# Substitutions in an antibody Fv against a Rhizobium/Agrobacterium helix-hairpin-helix domain-containing protein

Target (residues written without a prefix): MHSRQPTKRSDLVIRSNLPGWLIKALRESGVKRLSRLQQMSDKEVLDLPGVGTRSLQIIRTALAPDQQMH

Starting Fv (heavy chain H: and light chain L:, each numbered sequentially): VH: EVQLQQSGAELVRPGALVKLSCKASGFDSKTPYIHWVKQRPEQGLELIGWIDLEDGVTIYDPKFQDKASITADTSSNTAYLQLSSLTSEDTAVYYCARLSRFTNNYWGQGTTLTVSS VL: DIKMTQSPSSMSASLGESVTITCKASRDILNFLSWYQQKPWKSPKTLIYYASKLGDGVPSRFSGSGSGQDYSLTISSLESDDTATYYCLQQFGLSGTFGSGTKLELK

The predicted pose of the binder on its target:
């Protein structure tokens, strides 16, 4: 293992750039990893308490093609 | 259903360190957070921070970041509040609570800490 | 950080009256506001959560209202047992902020 200066982002919801109110809603439903959140369908996300269409849009924007365009 | 039982009163000298405990029972698996709240004599309530009992993630109010350390023992469903470098400003009742945004909230009975020379 | 302005700081009222206590947040908190009652030397008791949801076993003469930045607790048909200090709490973000409290005394 090397101790290089990493630049990659954490998979933890608590360390994401999502708004704090949304981070708290996701964690209250047990969604604590971005990888899990990205695997969830739109229906599954909308079924979470405190998560509506605005929240879904924020999530999809935050996890969207910027990461895929590399 | 959720019950929060706190440790007994503490009388300590300035500069000491103290660790208060809060044991949860009847815990709801969907809201495993324990909050710590400070109330100085004849003063209001101040949120210190909270801990997620499932994964140990903690959030502190910035005012308490250098004073308080919140930990948990998941095997016993117990949260701890450690306070360091105690002064008379730390004399207070400390509550643990489960403060949910979408369901009912629960409060422990409080632990009185007296810092006296 | 979200500031909470609770008013009034204290009040006196007569049995049977209605009173209203207010909390104003420094930004929209999306109804993530709770109300608590605390009697001297006792733990706080939950009255209201999610701005308007009544806590278990709480009499319906307690009601919460408001949205955005402005929230109210109304206590109708005051009883002597309502002598207490009342606090709001916002939990919009990852942390939370209590209001400074309102002492209510019955005459």
């Amino acid at each position: 293992m090397h101790s290089r200066q990493p630049t990659k982002r954490s998979d933890l919801v608590i360390r994401s750039n999502l708004p704090g109110w949304l981070i708290k809603a996701l964690r209250e439903s047990g969604v604590k990893r971005l990888s899990r959140l990205q695997q969830m369908s739109d229906k599954e996300v909308l079924d979470l308490p405190g998560v509506g269409t605005r929240s879904l849009q924020i999530i999809r924007t935050a996890l969207a093609p910027d990461q895929q365009m590399h | 259903e959720v019950q929060l039982q706190q440790s007994g009163a503490e009388l300590v000298r300035p500069g000491a360190l103290v660790k208060l405990s809060c044991k949860a029972s009847g815990f709801d698996s969907k809201t495993p957070y324990i909050h710590w709240v400070k109330q100085r004599p004849e003063q209001g309530l101040e949120l210190i921070g909270w801990i997620d009992l499932e994964d140990g993630v903690t959030i502190y109010d910035p005012k308490f970041q250098d004073k308080a350390s919140i930990t948990a023992d998941t095997s016993s469903n117990t949260a701890y509040l450690q306070l360091s470098s105690l002064t008379s400003e730390d004399t207070a009742v400390y509550y643990c609570a489960r403060l949910s945004r979408f369901t009912n909230n629960y409060w422990g009975q409080g632990t009185t800490l007296t810092v006296s020379s | 950080d979200i500031k909470m302005t609770q008013s009034p700081s204290s009040m006196s009222a007569s049995l049977g009256e209605s009173v209203t206590i207010t909390c104003k947040a420094s930004r929209d908190i999306l109804n993530f506001l709770s109300w608590y009652q605390q009697k001297p030397w006792k733990s706080p008791k939950t009255l209201i959560y999610y701005a308007s949801k009544l806590g278990d076993g709480v009499p319906s003469r307690f009601s919460g209202s408001g949205s955005g930045q402005d929230y109210s607790l109304t206590i109708s048909s005051l009883e002597s047992d309502d002598t207490a200090t009342y606090y709001c709490l916002q939990q919009f973000g990852l942390s939370g902020t209590f209001g400074s409290g309102t002492k209510l005394e019955l005459k």

All structures and binding outcomes here are computed predictions, and none comes from an experiment.

## H:R101->L

The H:R101->L substitution is expected to enhance affinity over the starting design. Arginine in this CDR-H3 position lies against K24 and forms a salt bridge with E28. Leucine gives up that bridge but contacts W21 and K24 and hydrogen-bonds to E28 through the backbone, while H:S100 gains a hydrogen bond to E28. A neutral, hydrophobic side chain probably suits the surroundings of the positive K24 better. This mutant becomes the baseline.

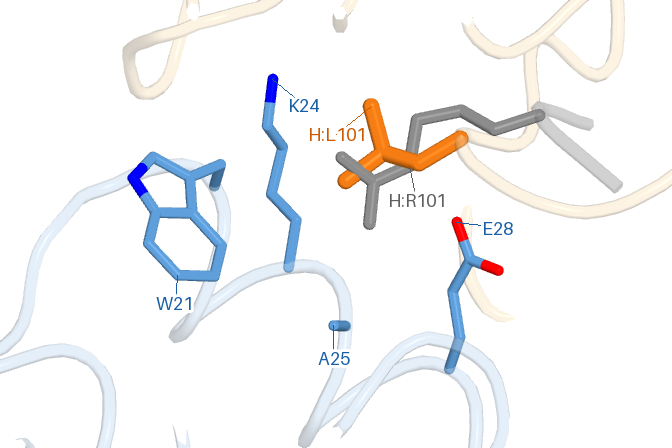
H:R101->L beside W21, K24, A25 and E28, with the old side chain gray, the new one orange and target residues blue. These views use one predicted model apiece and draw its polar contacts as dashes; the text counts only contacts that most of the models share.

## H:E54->D

Predicted affinity is essentially unchanged by H:E54->D. Both acids form a salt bridge with K32, suggesting that this CDR-H2 position tolerates a shorter side chain with the same charge. The baseline keeps glutamate.

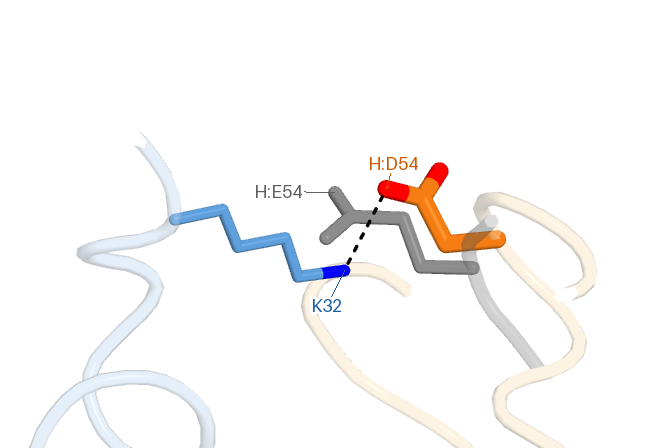
H:E54->D beside K32.

## H:D55->Q, L:L30->Q and L:F32->L

Together, H:D55->Q, L:L30->Q and L:F32->L score far below the baseline. Glutamine at H:55 trades the salt bridge with R27 for a hydrogen bond and a contact with K32. In CDR-L1, L:Q30 only grazes W21 and R54, which leucine rested against, while L:L32 keeps its contact with W21. Lost charge pairing and looser hydrophobic packing are both plausible causes. None of these substitutions is kept.

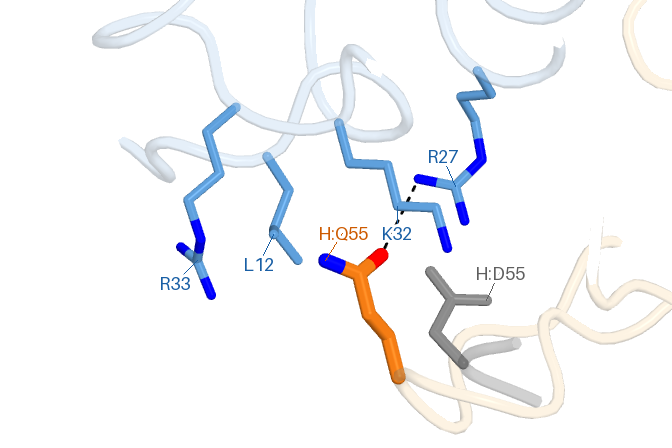
H:D55->Q with L12, R27, K32 and R33.

## H:Y33->W and H:D52->Y

Combining H:Y33->W with H:D52->Y is predicted to diminish binding. Tryptophan in CDR-H1 meets E28 but loses the tyrosine's contacts with K24 and R27, including a hydrogen bond to the K24 backbone. H:Y52 lies against R27 but cannot reproduce the aspartate's salt bridges with R27 and K32. Removing an acid from this basic patch may explain the decline, and the baseline stands.

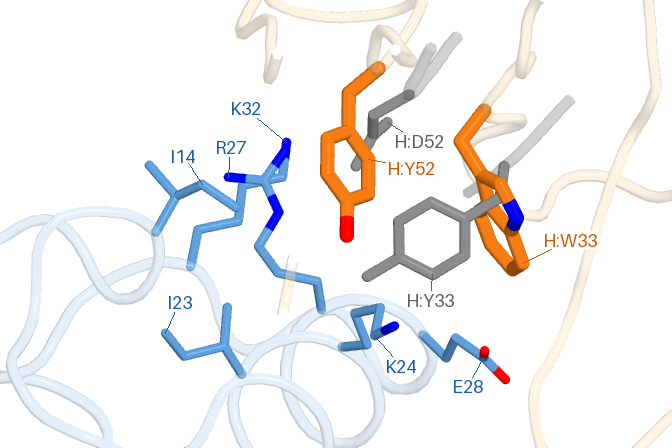
H:Y33->W and H:D52->Y among I14, I23, K24, R27, E28 and K32.

## H:Y33->V and L:L94->M

The mutant carrying H:Y33->V and L:L94->M is superior by the score. Valine makes no persistent target contact, so the tyrosine's interactions appear dispensable. Methionine in CDR-L3 retains the contacts with G20 and I23 and adds K24. New backbone hydrogen bonds link H:F102 to E28 and L:S95 to K24, although the H:S100 bond to E28 and the H:L101 contact with W21 disappear. The loops may settle more favorably against the helix, but neither substitution can be credited alone. Both enter the baseline.

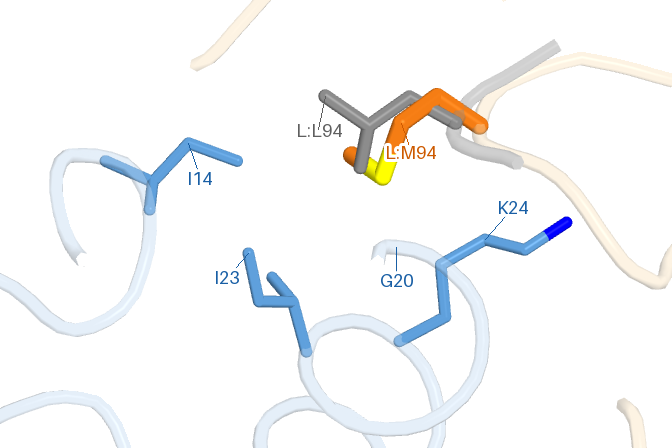
L:L94->M with I14, G20, I23 and K24.

## L:F32->L, L:G93->T and L:M94->L

Predicted affinity increases with L:F32->L, L:G93->T and L:M94->L, the last of which restores the original leucine. L:L32 still meets W21, and L:T93 preserves the glycine's backbone hydrogen bond to K24. L:L94 covers G20, I23 and K24 as methionine did, and takes over a backbone bond to K24 from L:S95. H:L101 also reaches A25. These modest shifts do not clearly explain the gain. All three substitutions are carried forward.

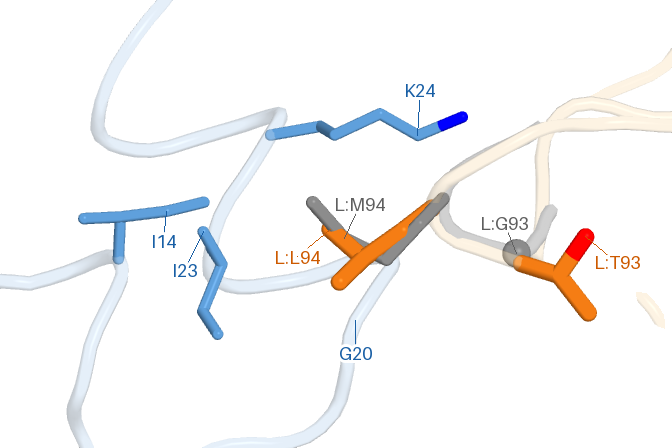
L:M94->L and L:G93->T near I14, G20, I23 and K24.

## H:K30->L

With H:K30->L, the design scores level with the baseline. Lysine only brushes E28 and S29, and leucine has no lasting contact, so this CDR-H1 position seems peripheral. Lysine stays.

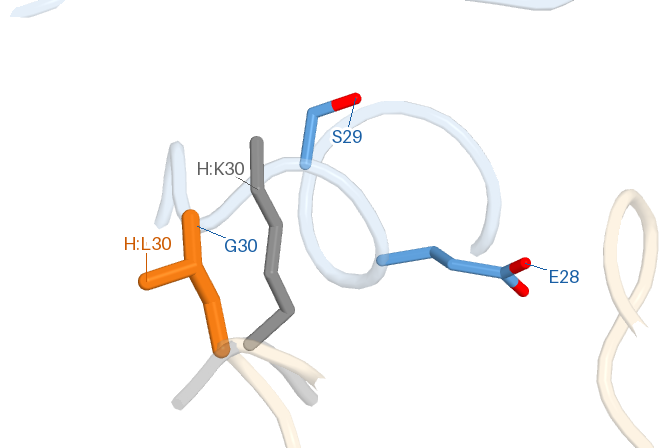
H:K30->L near E28, S29 and G30.

## H:T31->D, H:F102->V and L:L30->Y

The combination of H:T31->D, H:F102->V and L:L30->Y is expected to reduce affinity sharply. Aspartate loses the threonine's hydrogen bond to the R27 backbone and brings a negative charge close to E28. Valine retains P49 but loses the phenylalanine's contacts with A25 and G50 and its backbone bond to E28. L:Y30 no longer holds W21. Repulsion and reduced packing could each contribute, and the mutant is set aside.

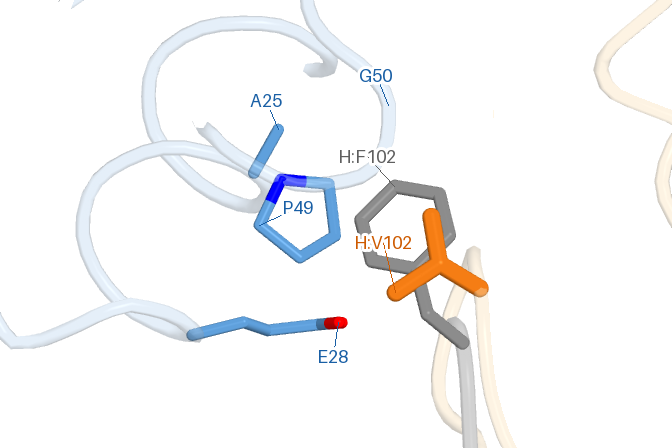
H:F102->V with A25, E28, P49 and G50.

## H:V57->M, H:L101->D and L:F92->V

A large decrease in predicted affinity follows H:V57->M, H:L101->D and L:F92->V. H:M57 still meets I14 and R27, and L:V92 keeps both the packing and the backbone hydrogen bond with W21. H:D101, however, loses the leucine's hold on K24, A25 and E28, and H:F102 loses its bond to E28. This makes H:101 the likeliest source of the decline, which a new salt bridge between H:R98 and E28 does not offset. The baseline is retained.

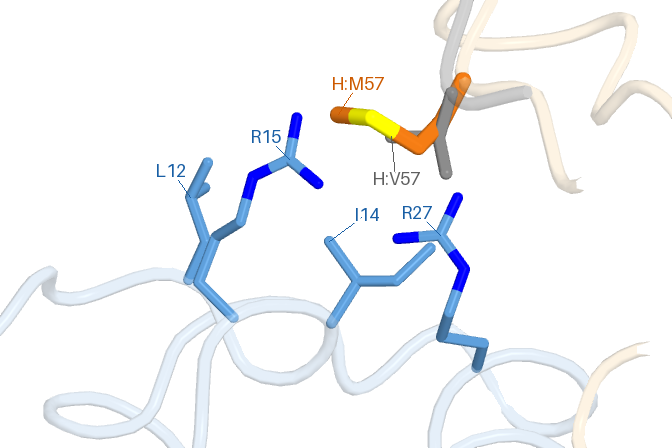
H:V57->M with L12, I14, R15 and R27.

## H:D55->Y and H:F102->G

The pair H:D55->Y and H:F102->G is far inferior by the score. It removes an acid that pairs with R27 and a ring that covers A25, P49 and G50. The mutant cannot be placed reliably on the target, so its contacts offer no explanation. Neither substitution is adopted.

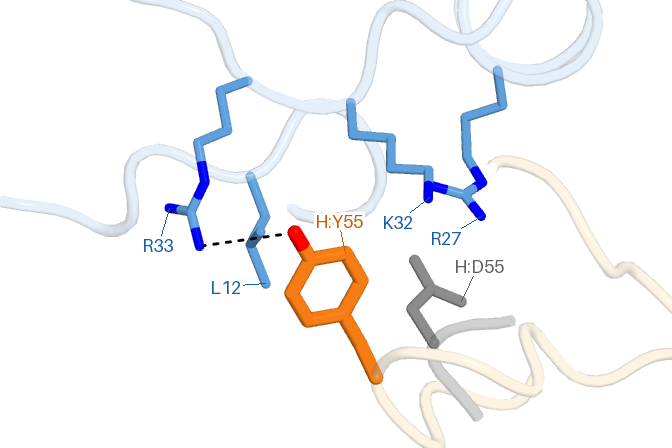
H:D55->Y with L12, R27, K32 and R33.

## H:S100->Y, H:L101->R and H:T103->S

Introducing H:S100->Y, H:L101->R and H:T103->S is predicted to diminish binding greatly. Tyrosine makes fuller contact with E28 than serine did, while H:S103 loses the threonine's marginal touch there. Arginine recovers its salt bridge with E28 and bonds to the W21 backbone, but puts positive charge beside K24. H:W50 and L:Q91 lose their interactions with K24, and H:F102 its bond to E28. Repulsion may be unsettling these neighbors. The baseline is unchanged.

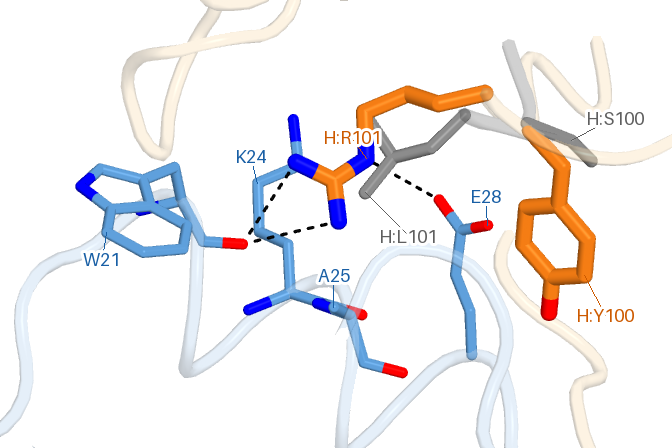
H:L101->R and H:S100->Y beside W21, K24, A25 and E28.

## H:F102->W

On its own, H:F102->W scores below the baseline. Tryptophan meets E28 and G50 but gives up A25, P49 and the backbone bond to E28. Neighboring H:L101 also loses its packing against K24, A25 and E28. The larger ring seems to fit poorly enough to disturb the loop, and phenylalanine remains.

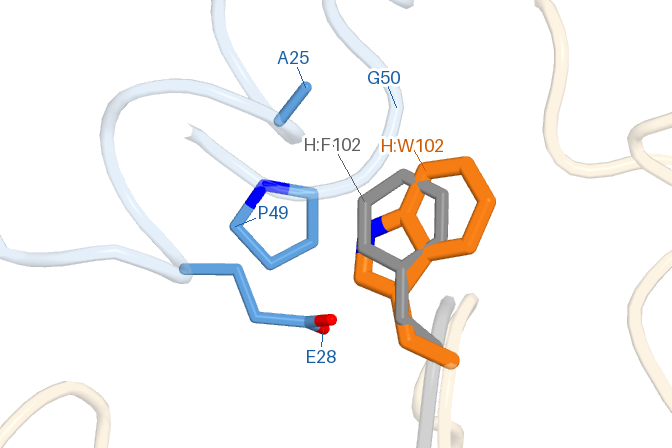
H:F102->W with A25, E28, P49 and G50.

## H:I59->M, H:L101->G and L:F92->Q

Predicted affinity decreases steeply with H:I59->M, H:L101->G and L:F92->Q. Methionine loses only a glancing contact with I14, and L:Q92 preserves the interactions with W21. Glycine leaves H:101 without a stable contact, while H:W50 parts from K24 and H:F102 loses its bond to E28. The missing leucine is again the most plausible cause, and the mutant is not kept.

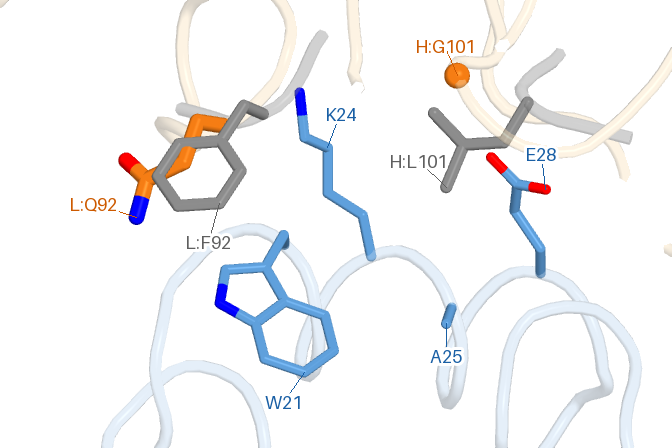
L:F92->Q and H:L101->G with W21, K24, A25 and E28.

## H:L101->R and H:T103->S

The mutant with H:L101->R and H:T103->S scores well below the baseline, by a wide margin. The H:S100->Y substitution is therefore not needed for such a drop. Arginine again pairs with E28 while sitting near the like charge of K24, and H:F102 loses A25 and its bond to E28. Since H:T103 scarcely meets the target, arginine is probably responsible, consistent with the earlier isolated comparison at H:101. Both substitutions are discarded.

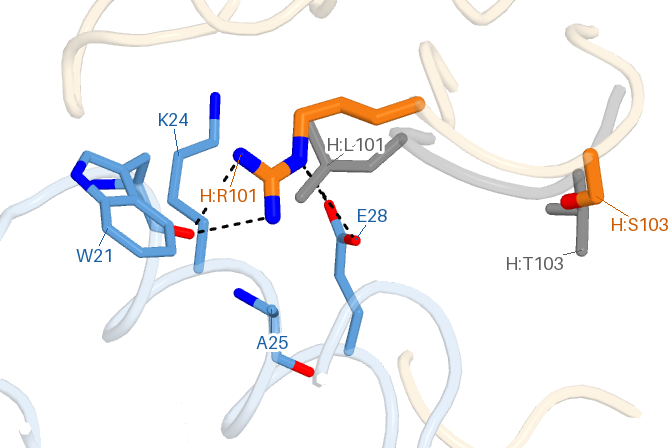
H:L101->R and H:T103->S with W21, K24, A25 and E28.

## H:T31->G, H:D55->E and L:L32->F

Making H:T31->G, H:D55->E and L:L32->F together is expected to reduce affinity. Glycine loses the threonine's bond to the R27 backbone and its contact with E28. H:E55 keeps the salt bridge with R27 and reaches K32, while L:F32 adds A25 to its contact with W21. Elsewhere, H:W50 shifts from K24 to I14, H:V57 loses R27 and H:L101 loses A25. The added contacts apparently fail to compensate, and the baseline stands.

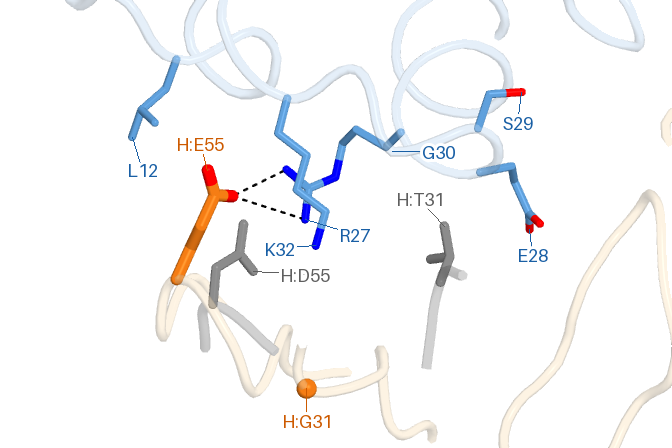
H:D55->E and H:T31->G among L12, R27, E28, S29, G30 and K32.

## The resulting design and the target's preferences

The best design carries H:Y33->V, H:R101->L, L:F32->L and L:G93->T. It scores far above the starting Fv, and its interface is modelled with confidence.

Final sequence: VH: EVQLQQSGAELVRPGALVKLSCKASGFDSKTPVIHWVKQRPEQGLELIGWIDLEDGVTIYDPKFQDKASITADTSSNTAYLQLSSLTSEDTAVYYCARLSLFTNNYWGQGTTLTVSS VL: DIKMTQSPSSMSASLGESVTITCKASRDILNLLSWYQQKPWKSPKTLIYYASKLGDGVPSRFSGSGSGQDYSLTISSLESDDTATYYCLQQFTLSGTFGSGTKLELK

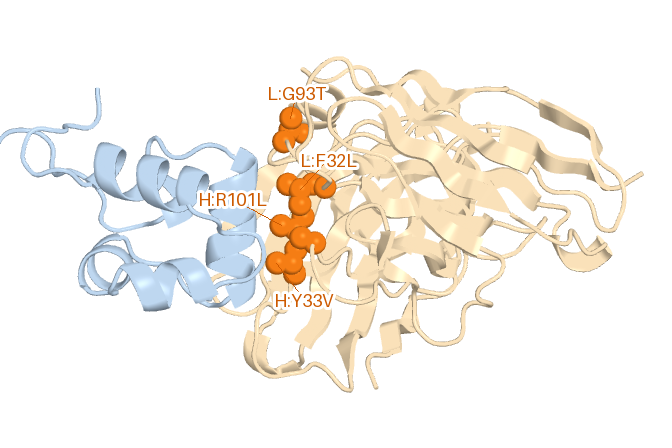
The final complex, with the target pale blue, the binder pale orange and side chains that differ from the start as orange spheres.

The predictions favor hydrophobic CDR-H3 side chains of the right size against the helix bearing K24, A25 and E28. The clearest evidence comes from single substitutions: leucine outperforms arginine at H:101, and phenylalanine, reaching A25, P49 and G50, outperforms tryptophan at H:102.

At the basic patch of R27 and K32, they favor acids at H:52, H:54 and H:55, with either acid serving at H:54. H:T31 supplies a neutral hydrogen bond to the R27 backbone, H:V57 covers I14 and R27, and H:W50 lies against K24. A small residue suffices at H:33.

In the light chain, the favored design surrounds W21 with L:L30, L:L32 and L:F92 and places L:L94 against G20, I23 and K24. Backbone hydrogen bonds from CDR-L3 secure W21 and K24.

The predictions argue against charge or glycine at H:101, a larger or smaller residue at H:102, an acid at H:31 beside E28, polar replacements at L:30, and neutralizing H:52 or H:55. Most of these cautions rest on combined substitutions and are correspondingly less certain.